Side-chain replacements in an antibody Fv modelled against a microsporidian peptidyl-tRNA hydrolase

Target, peptidyl-tRNA hydrolase from Microsporidia: MAFVQYILLRDDLNFSRGALVAQACHSSVCSIEKYRGHPDTIEYLRDLKSMAKIVLKIGEKDVKETESYLVAKGIDHTVWIESPENIPTCISLRPYSRDQIPEVVEYFRRFRLFA

Starting Fv: VH: DVQLQESGPSLVKPSQTLSLTCSVTGDSISRNYWSWIRKFPGNRLEYMGYVSDYGSTDYNPSLKSRISITRDTSKNQYYLDLNSVTTEDTATYYCANIKLDYWGQGTLVTVSA VL: DIVLTQSPATLSVTPGNSVSLSCRASQSILSSLHWYQQKSHESPRLLIKFAKILESGIPSRFSGSGSGTDFTLSINSVETEDFGMYFCQQNHKLPLTFGGGTKLEIK

Computed backbone of the complex, before any changes:
């Protein structure tokens, strides 16, 4: 079963490239730690050379709607709130197999890859 | 492991604010999304809203602006305030996690003059 | 809001017989349908998640089926401990909604 961590990263912040990359790192680690007891997280971390991630763009207007969608569907996630700005910068899921969440994978097609 | 317990008054007068506390043990409220559900006489269940692990909220539109869900992370508690109650707000109130797999025992609140 | 309609409202059964409870959604909710049991003076207890997945600790005489708009909870050989209320609940969208319930009672 191939596990992946989805990361939705704000693409509309006036952050340096390094600061923005740090947001994704914060969120990813937070989701892994928050769900470290979950079997899928354990399996994802079993091979540290194969920790696949998909990073998507998300704008400010979509953050609340996307959070609400994930909450409704019972999808395990973290919203990273950056200090001192006190704004959401990133949403990350715990590791999932895409086969487990086909509806979520389809929902995420509304966002483009972070290129 | 995770346990939820509601507390608060069992009787509230019309036009007052209904205020309840949910005490959570076995998990930090900063690690999950937490909700309020109520069950009316006649067995109808209604989702009221949630507070997120970072303090953001979502409310059922049926409650309009009457509802407020807050939390105190130092006490590991979250709260329900329902303003301007009427007899139609008489129900058993439950706290639960957002996935609805952990529920409190419920507390009956009667709204009566 | 997604409306969940449960039928029948009351179902009388002799212990040992099998029953099916229906839940119909006002729009497709795919498999985002869950079943709860609630006995008098107790909180709801999750039985079936995602239409078909039996929750840990729930007896195998309970099973769920359906997808889209039509869902069924089946109890094979009802036992006396099974009497009480049964609710379906959807998490396809907020607000979360519940069916009106089916009361399972002794015939």
């Amino acid at each position: 079963m191939a596990f992946v961590q989805y990361i939705l990263l704000r693409d509309d912040l006036n952050f340096s490239r390094g600061a923005l990359v740090a947001q994704a790192c914060h969120s990813s680690v937070c989701s892994i730690e928050k769900y470290r007891g979950h079997p899928d997280t354990i399996e994802y971390l079993r091979d540290l050379k194969s920790m696949a991630k998909i990073v998507l763009k998300i704008g400010e207007k979509d953050v609340k709607e996307t959070e609400s969608y994930l909450v409704a569907k019972g999808i395990d996630h973290t919203v990273w709130i950056e200090s001192p700005e006190n704004i959401p910068t990133c949403i990350s899921l715990r590791p999932y197999s895409r086969d487990q969440i086909p509806e979520v994978v389809e929902y995420f097609r509304r966002f483009r890859l972070f290129a | 492991d995770v346990q939820l317990q509601e507390s608060g008054p069992s009787l509230v007068k019309p036009s007052q604010t209904l205020s309840l506390t949910c005490s959570v043990t076995g998990d930090s409220i900063s690690r999950n999304y937490w909700s309020w559900i109520r069950k009316f006489p006649g067995n109808r269940l209604e989702y009221m809203g949630y507070v997120s692990d970072y303090g953001s909220t979502d409310y059922n539109p049926s409650l309009k602006s009457r509802i407020s869900i807050t939390r105190d992370t130092s006490k590991n508690q979250y709260y329900l305030d329902l303003n301007s109650v009427t007899t139609e707000d008489t129900a058993t109130y439950y706290c639960a996690n957002i996935k609805l797999d952990y529920w409190g025992q419920g507390t009956l609140v009667t709204v009566s003059a | 809001d997604i409306v969940l309609t449960q039928s029948p409202a009351t179902l009388s059964v002799t212990p040992g017989n099998s029953v099916s409870l229906s839940c119909r959604a006002s729009q497709s909710i795919l498999s985002s349908l869950h079943w709860y049991q609630q006995k008098s003076h107790e909180s709801p207890r999750l039985l079936i998640k995602f239409a078909k997945i039996l929750e840990s600790g729930i007896p195998s005489r309970f099973s769920g089926s359906g997808s889209g708009t039509d869902f069924t909870l089946s109890i094979n050989s009802v036992e006396t401990e099974d009497f009480g209320m049964y609710f379906c609940q959807q998490n396809h969208k907020l607000p979360l909604t519940f069916g009106g319930g089916t009361k399972l009672e002794i015939k």

Residues were numbered sequentially along each chain, not by an antibody convention. The site combined helical target residues, including K34, K64, E67, S68, V71, A72, K73 and E103, with strand residues H77, V79 and I81 and loop residues G74 and D76. The heavy chain lay mainly over E67, V71 and the strand, and the light chain over A72, K73 and E103. All structures and effects on binding were computational judgements of a modelled interface, not measurements. Each mutant was built from and compared with the incumbent, the best design so far.

1. Heavy-chain Y54K and S56Y together were predicted to be very harmful. In CDR-H2, Y54 had hydrogen-bonded to target E67 and packed against E67, V79 and I81, while S56 had bonded to target K64. The mutant could not be placed reliably, so neither its contacts nor the responsible replacement could be identified.

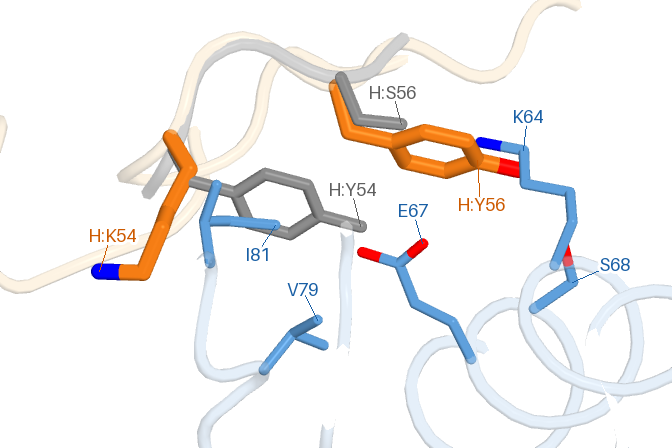
Heavy-chain Y54K and S56Y, overlaid on the earlier pose near target K64, E67, S68, V79 and I81, with old side chains gray, new ones orange and target residues blue. Throughout, dashed lines are the polar contacts of just the one model drawn; the text follows the consensus of the predictions, so the two can differ.

2. Heavy-chain Y54N alone was predicted to be harmful. Asparagine found a hydrogen bond to the target V79 backbone but gave up the tyrosine's packing and its bond to E67, and heavy-chain S56 lost target K64. A short amide apparently could not cover the same ground as the ring.

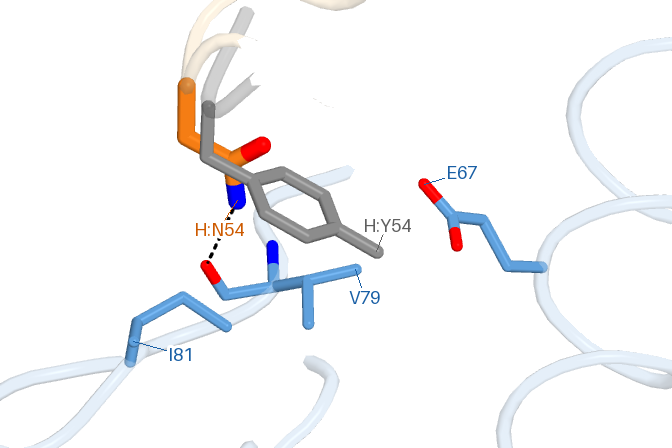
Heavy-chain Y54N beside target E67, V79 and I81.

3. The pairing of heavy-chain I98V with light-chain H92E was predicted to be helpful, and became the incumbent. In CDR-H3, valine packed against target V71 as isoleucine had. In CDR-L3, glutamate turned a hydrogen bond with target K73 into a salt bridge, though it lay near the like-charged target E103. The charge pairing was a plausible source of the gain, but neither replacement was tested alone.

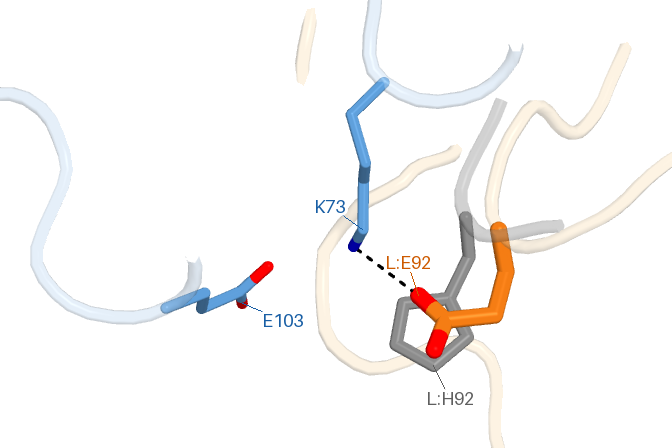
Light-chain H92E beside target K73 and E103.

4. Heavy-chain S56Q with light-chain S32Y was predicted to be harmful. S56 by now only grazed target K64, and glutamine held no lasting contact. In CDR-L1, tyrosine traded the serine's hydrogen bond to target K73 for packing against K73 and E103 and a bond to E103. Light-chain E92 gained a backbone bond to K73 and was no longer close to E103. These seemingly favorable changes left the decline unexplained.

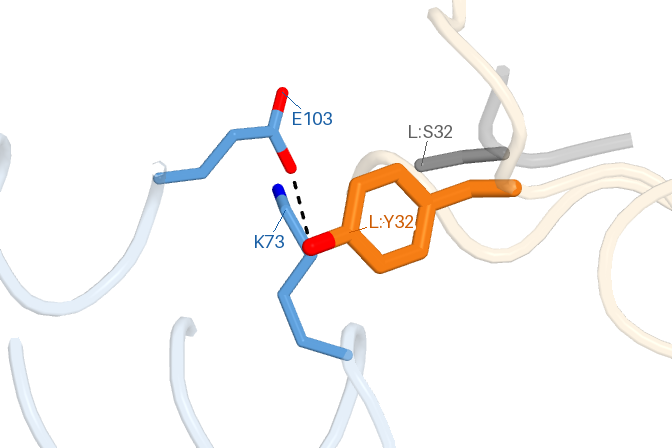
Light-chain S32Y beside target K73 and E103.

5. Light-chain F50A, in CDR-L2, was predicted to be helpful and was carried forward. Phenylalanine had merely brushed target K73, and alanine made no persistent contact. Removing an underused ring may have given the lysine room, although no new contact accounted for the gain.

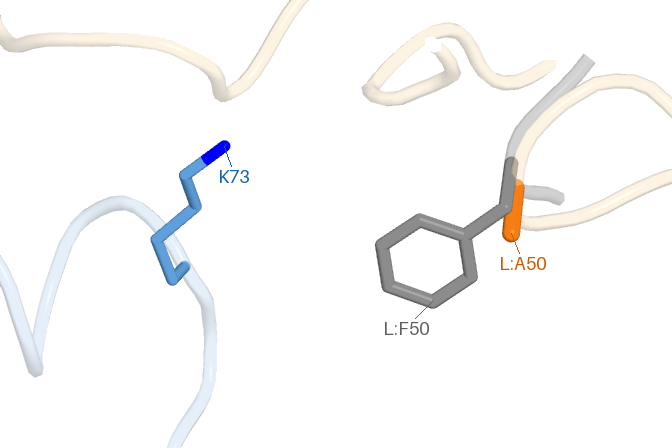
Light-chain F50A beside target K73.

6. For heavy-chain Y54F, the prediction was strongly harmful. Without the hydroxyl, the bond to target E67 disappeared, and the ring packed against target C30, W80 and I81 instead of E67, V79 and I81. Heavy-chain R31 gained a bond to the target E33 backbone. The hydroxyl thus appeared to hold the ring in position as well as supplying a polar contact.

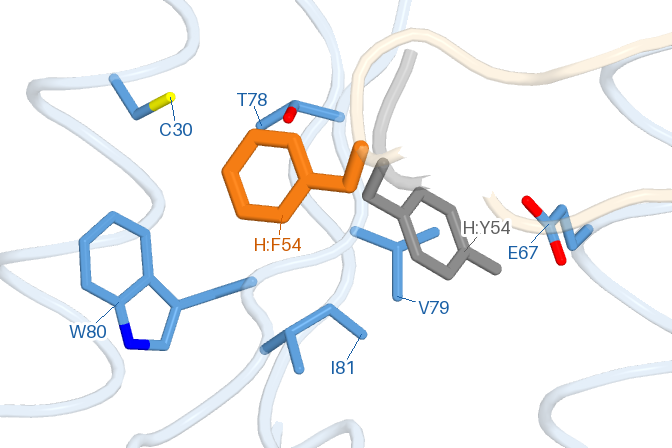
Heavy-chain Y54F among target C30, E67, T78, V79, W80 and I81.

7. Combining heavy-chain Y33H and Y54D was predicted to be very harmful. In CDR-H1, Y33 had both bonded to and packed against target E67 and H77, and had also rested on V71; histidine kept only V71. Aspartate 54 set a negative charge beside E67, where a hydrogen-bond donor had been. Heavy-chain K99 also lost its salt bridge to target D76, and light-chain N91 and L94 their packing on target A72, suggesting a disturbance across the interface.

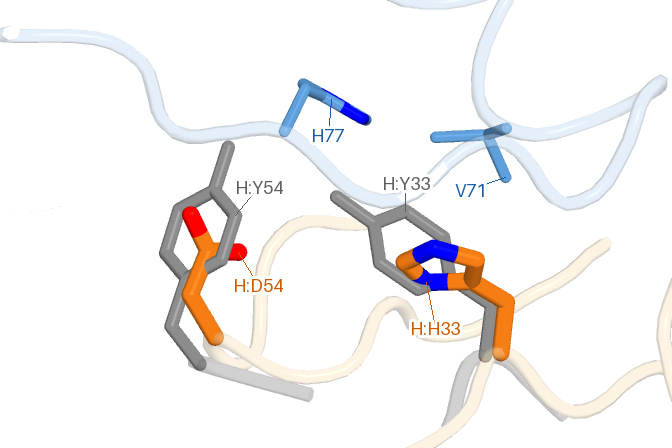
Heavy-chain Y33H and Y54D near target V71 and H77, with the old binder overlaid on the new pose.

8. Heavy-chain Y54S was predicted to be severely harmful. Serine only skimmed target I81 and made no bond to E67. Taken with the phenylalanine mutant, this suggested that neither hydroxyl nor ring sufficed alone: the ring provided packing and carried the hydroxyl far enough to reach the glutamate.

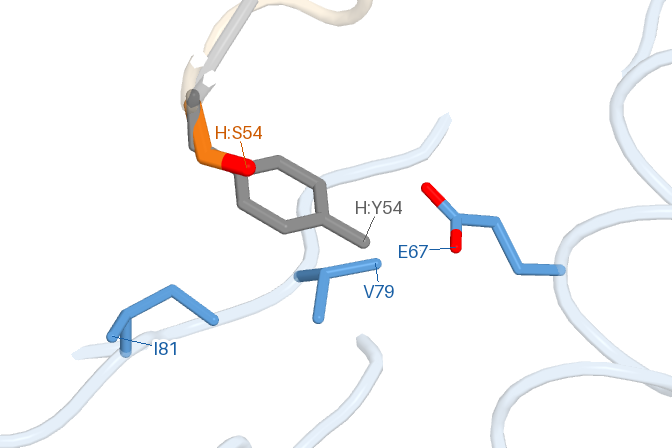
Heavy-chain Y54S beside target E67, V79 and I81.

9. Heavy-chain Y50F, in CDR-H2, was predicted to be harmful. Both rings packed against target V71, and the tyrosine had made no hydrogen bond to the target, so the contacts did not explain the preference for its hydroxyl.

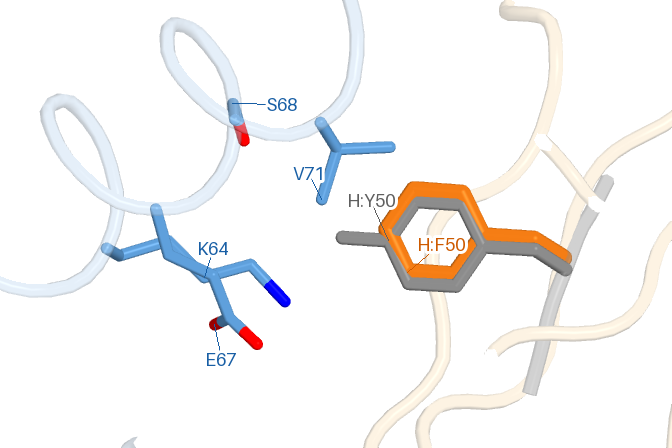
Heavy-chain Y50F near target K64, E67, S68 and V71.

10. Light-chain N91D and E92Q, both in CDR-L3, were jointly predicted to be very harmful. N91 had packed against target A72 and bonded to its backbone, while E92 had paired with target K73. No dependable pose emerged. Aspartate lacks the amide's donor group and glutamine lacks the glutamate's charge, so either might have contributed.

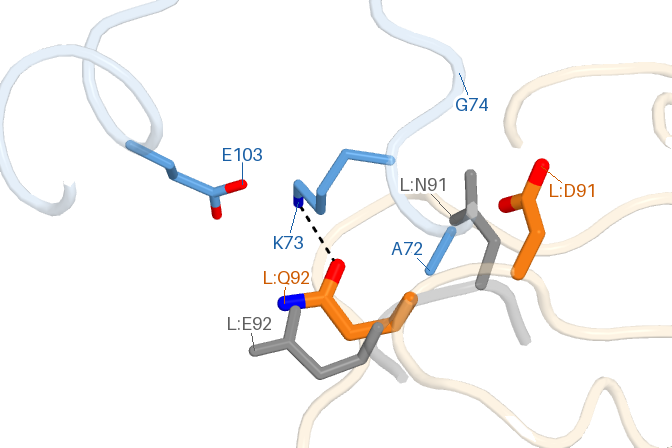
Light-chain E92Q and N91D near target A72, K73, G74 and E103.

11. A harmful effect was predicted for light-chain L94I. This CDR-L3 leucine had packed against target S68 and A72, whereas isoleucine reached only A72. Heavy-chain R31 gained a backbone bond to target K34, and heavy-chain D58 a bond to S68, without compensating. Branching nearer the backbone probably fitted this helical surface less well.

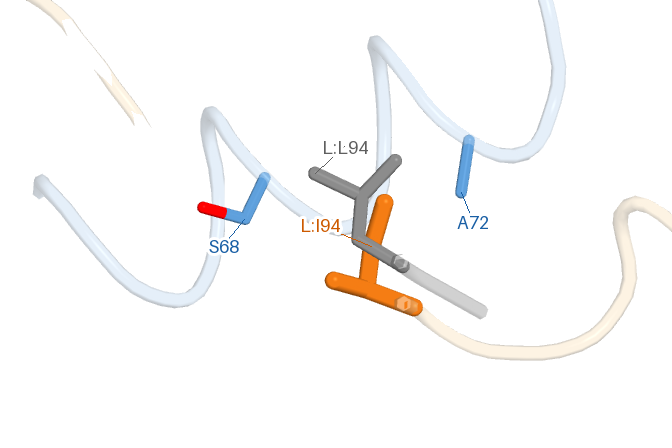
Light-chain L94I beside target S68 and A72.

12. Light-chain S32Y with L94S was predicted to be strongly harmful. Tyrosine again replaced the bond to target K73 with packing on K73 and E103, while serine 94 kept no stable contact. The heavy-chain R31 and D58 bonds of the preceding mutant recurred, and light-chain E92 gained a backbone bond to K73. Losing the leucine's packing plausibly mattered, but its share could not be separated.

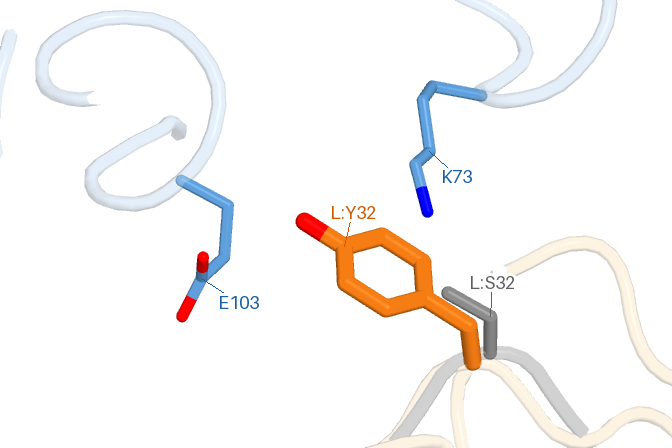
Light-chain S32Y beside target K73 and E103.

13. Heavy-chain Y54V and S56V together were predicted to be very harmful. Valine 54 made only glancing contact with target V79 and I81. Valine 56 brushed target E67 and lost the bond to K64 that serine made in this incumbent. Heavy-chain Y33 stopped packing on E67, while heavy-chain R31 bonded to the target E33 backbone and heavy-chain D58 paired with K64. Small nonpolar side chains seemed poorly suited to this partly charged patch.

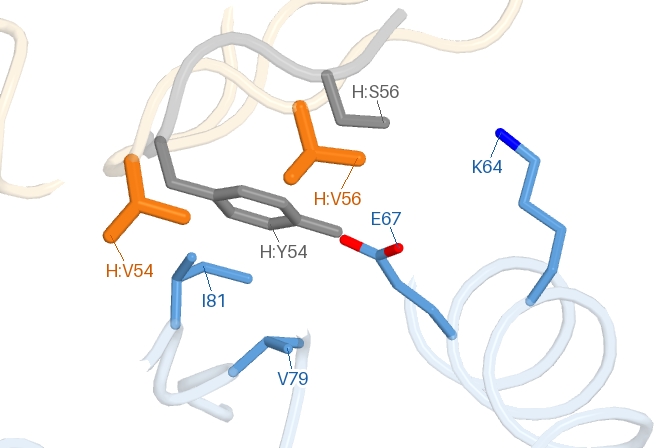
Heavy-chain Y54V and S56V near target K64, E67, V79 and I81.

14. Heavy-chain Y50R was predicted to be severely harmful. It put a flexible, charged side chain where a ring had packed against the nonpolar target V71. That mismatch was a possible cause, but the model gave no trustworthy pose in which to examine it.

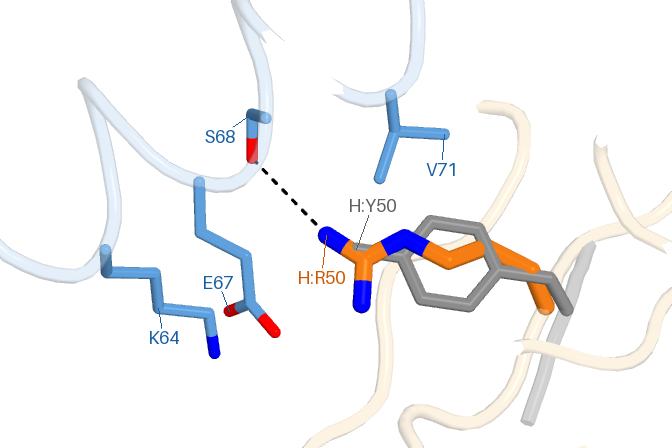
Heavy-chain Y50R near target K64, E67, S68 and V71.

15. Light-chain N91G was predicted to be helpful, and became the incumbent. The asparagine's contacts with target A72 gave way to a hydrogen bond between the glycine backbone and that of target K73. Light-chain S31 gained backbone and side-chain bonds to target E103, although heavy-chain T57 lost its backbone bond to target K64. Removing the side chain may have let the light chain settle closer.

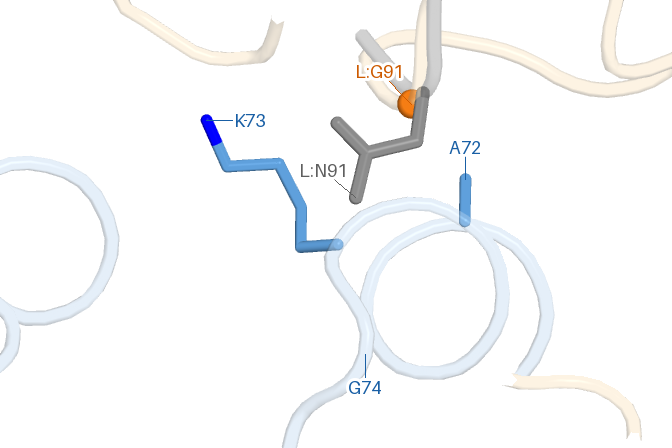
Light-chain N91G near target A72, K73 and G74.

16. For heavy-chain D53Y with K99L, the prediction was very harmful. Tyrosine 53 exchanged a CDR-H2 salt bridge with target K34 for a bond to the target V79 backbone. In CDR-H3, leucine 99 still packed against target G74 but could not pair with D76. Heavy-chain R31 and T57 gained backbone bonds to target K34 and K64, respectively, which apparently did not offset the lost charge pairs.

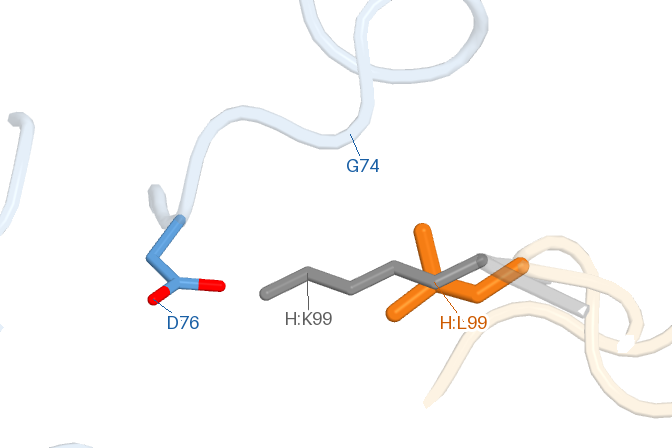
Heavy-chain K99L beside target G74 and D76.

17. Heavy-chain Y54I with light-chain L30F was predicted to be harmful. Isoleucine kept the packing on target I81 but lost E67 and V79. In CDR-L1, phenylalanine only grazed target E103, against which leucine had packed. Heavy-chain R31 bonded to the target K34 backbone and heavy-chain D53 packed against K34, but both replaced positions had thinner contacts, and either could have caused the decline.

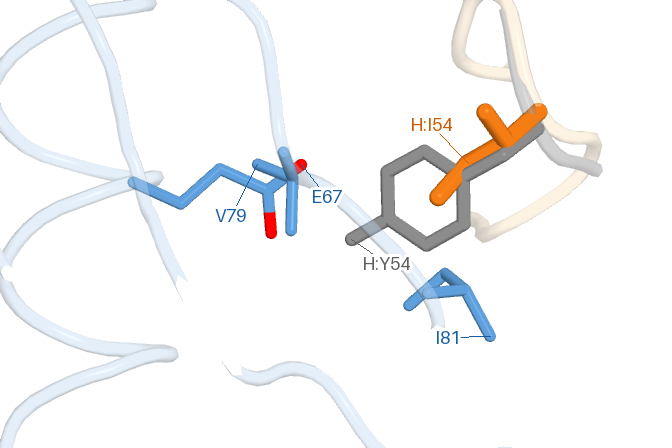
Heavy-chain Y54I beside target E67, V79 and I81.

The best design overall was mutant 15, carrying heavy-chain I98V and light-chain F50A, N91G and H92E. Its interface was modelled with confidence, and it was predicted to be far better than the start.

Final Fv: VH: DVQLQESGPSLVKPSQTLSLTCSVTGDSISRNYWSWIRKFPGNRLEYMGYVSDYGSTDYNPSLKSRISITRDTSKNQYYLDLNSVTTEDTATYYCANVKLDYWGQGTLVTVSA VL: DIVLTQSPATLSVTPGNSVSLSCRASQSILSSLHWYQQKSHESPRLLIKAAKILESGIPSRFSGSGSGTDFTLSINSVETEDFGMYFCQQGEKLPLTFGGGTKLEIK

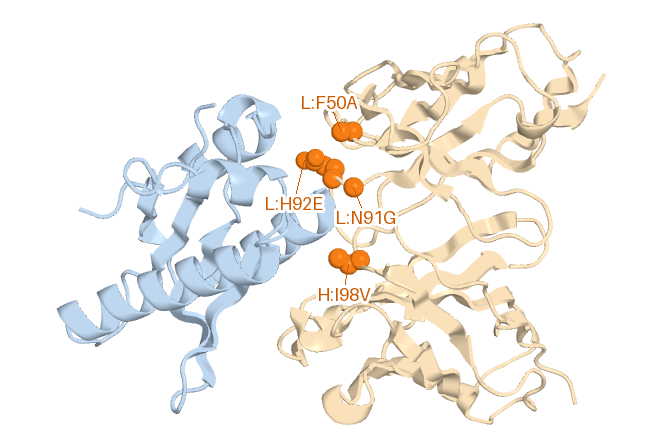
The final complex, with the target pale blue, the binder pale orange and side chains differing from the start as orange spheres.

On the heavy chain, the predictions favored tyrosines around target E67 and V71. Y54 had the strongest support, since no substitute combined its bond to E67 with packing on V79 and I81. Y50 was preferred over phenylalanine and arginine against V71, where V98 also packed. Y33, which spanned target E67, V71 and H77, was changed only in combination, as were D53 and K99, whose charges complemented target K34 and D76.

On the light chain, the predictions favored little bulk near target K73, with alanine at 50 and glycine at 91, and leucine at 94 against target S68 and A72. The best design also met K73 with an acidic E92 and a small polar S32, engaged target E103 through L30 and S31, and packed L96 on A72, though none of these was tested singly. The changes to avoid were removing either the ring or the hydroxyl of the heavy-chain tyrosines, altering light-chain L94 and, on evidence from paired replacements only, breaking the salt bridges, setting an acid beside target E67 or placing tyrosine at light-chain 32.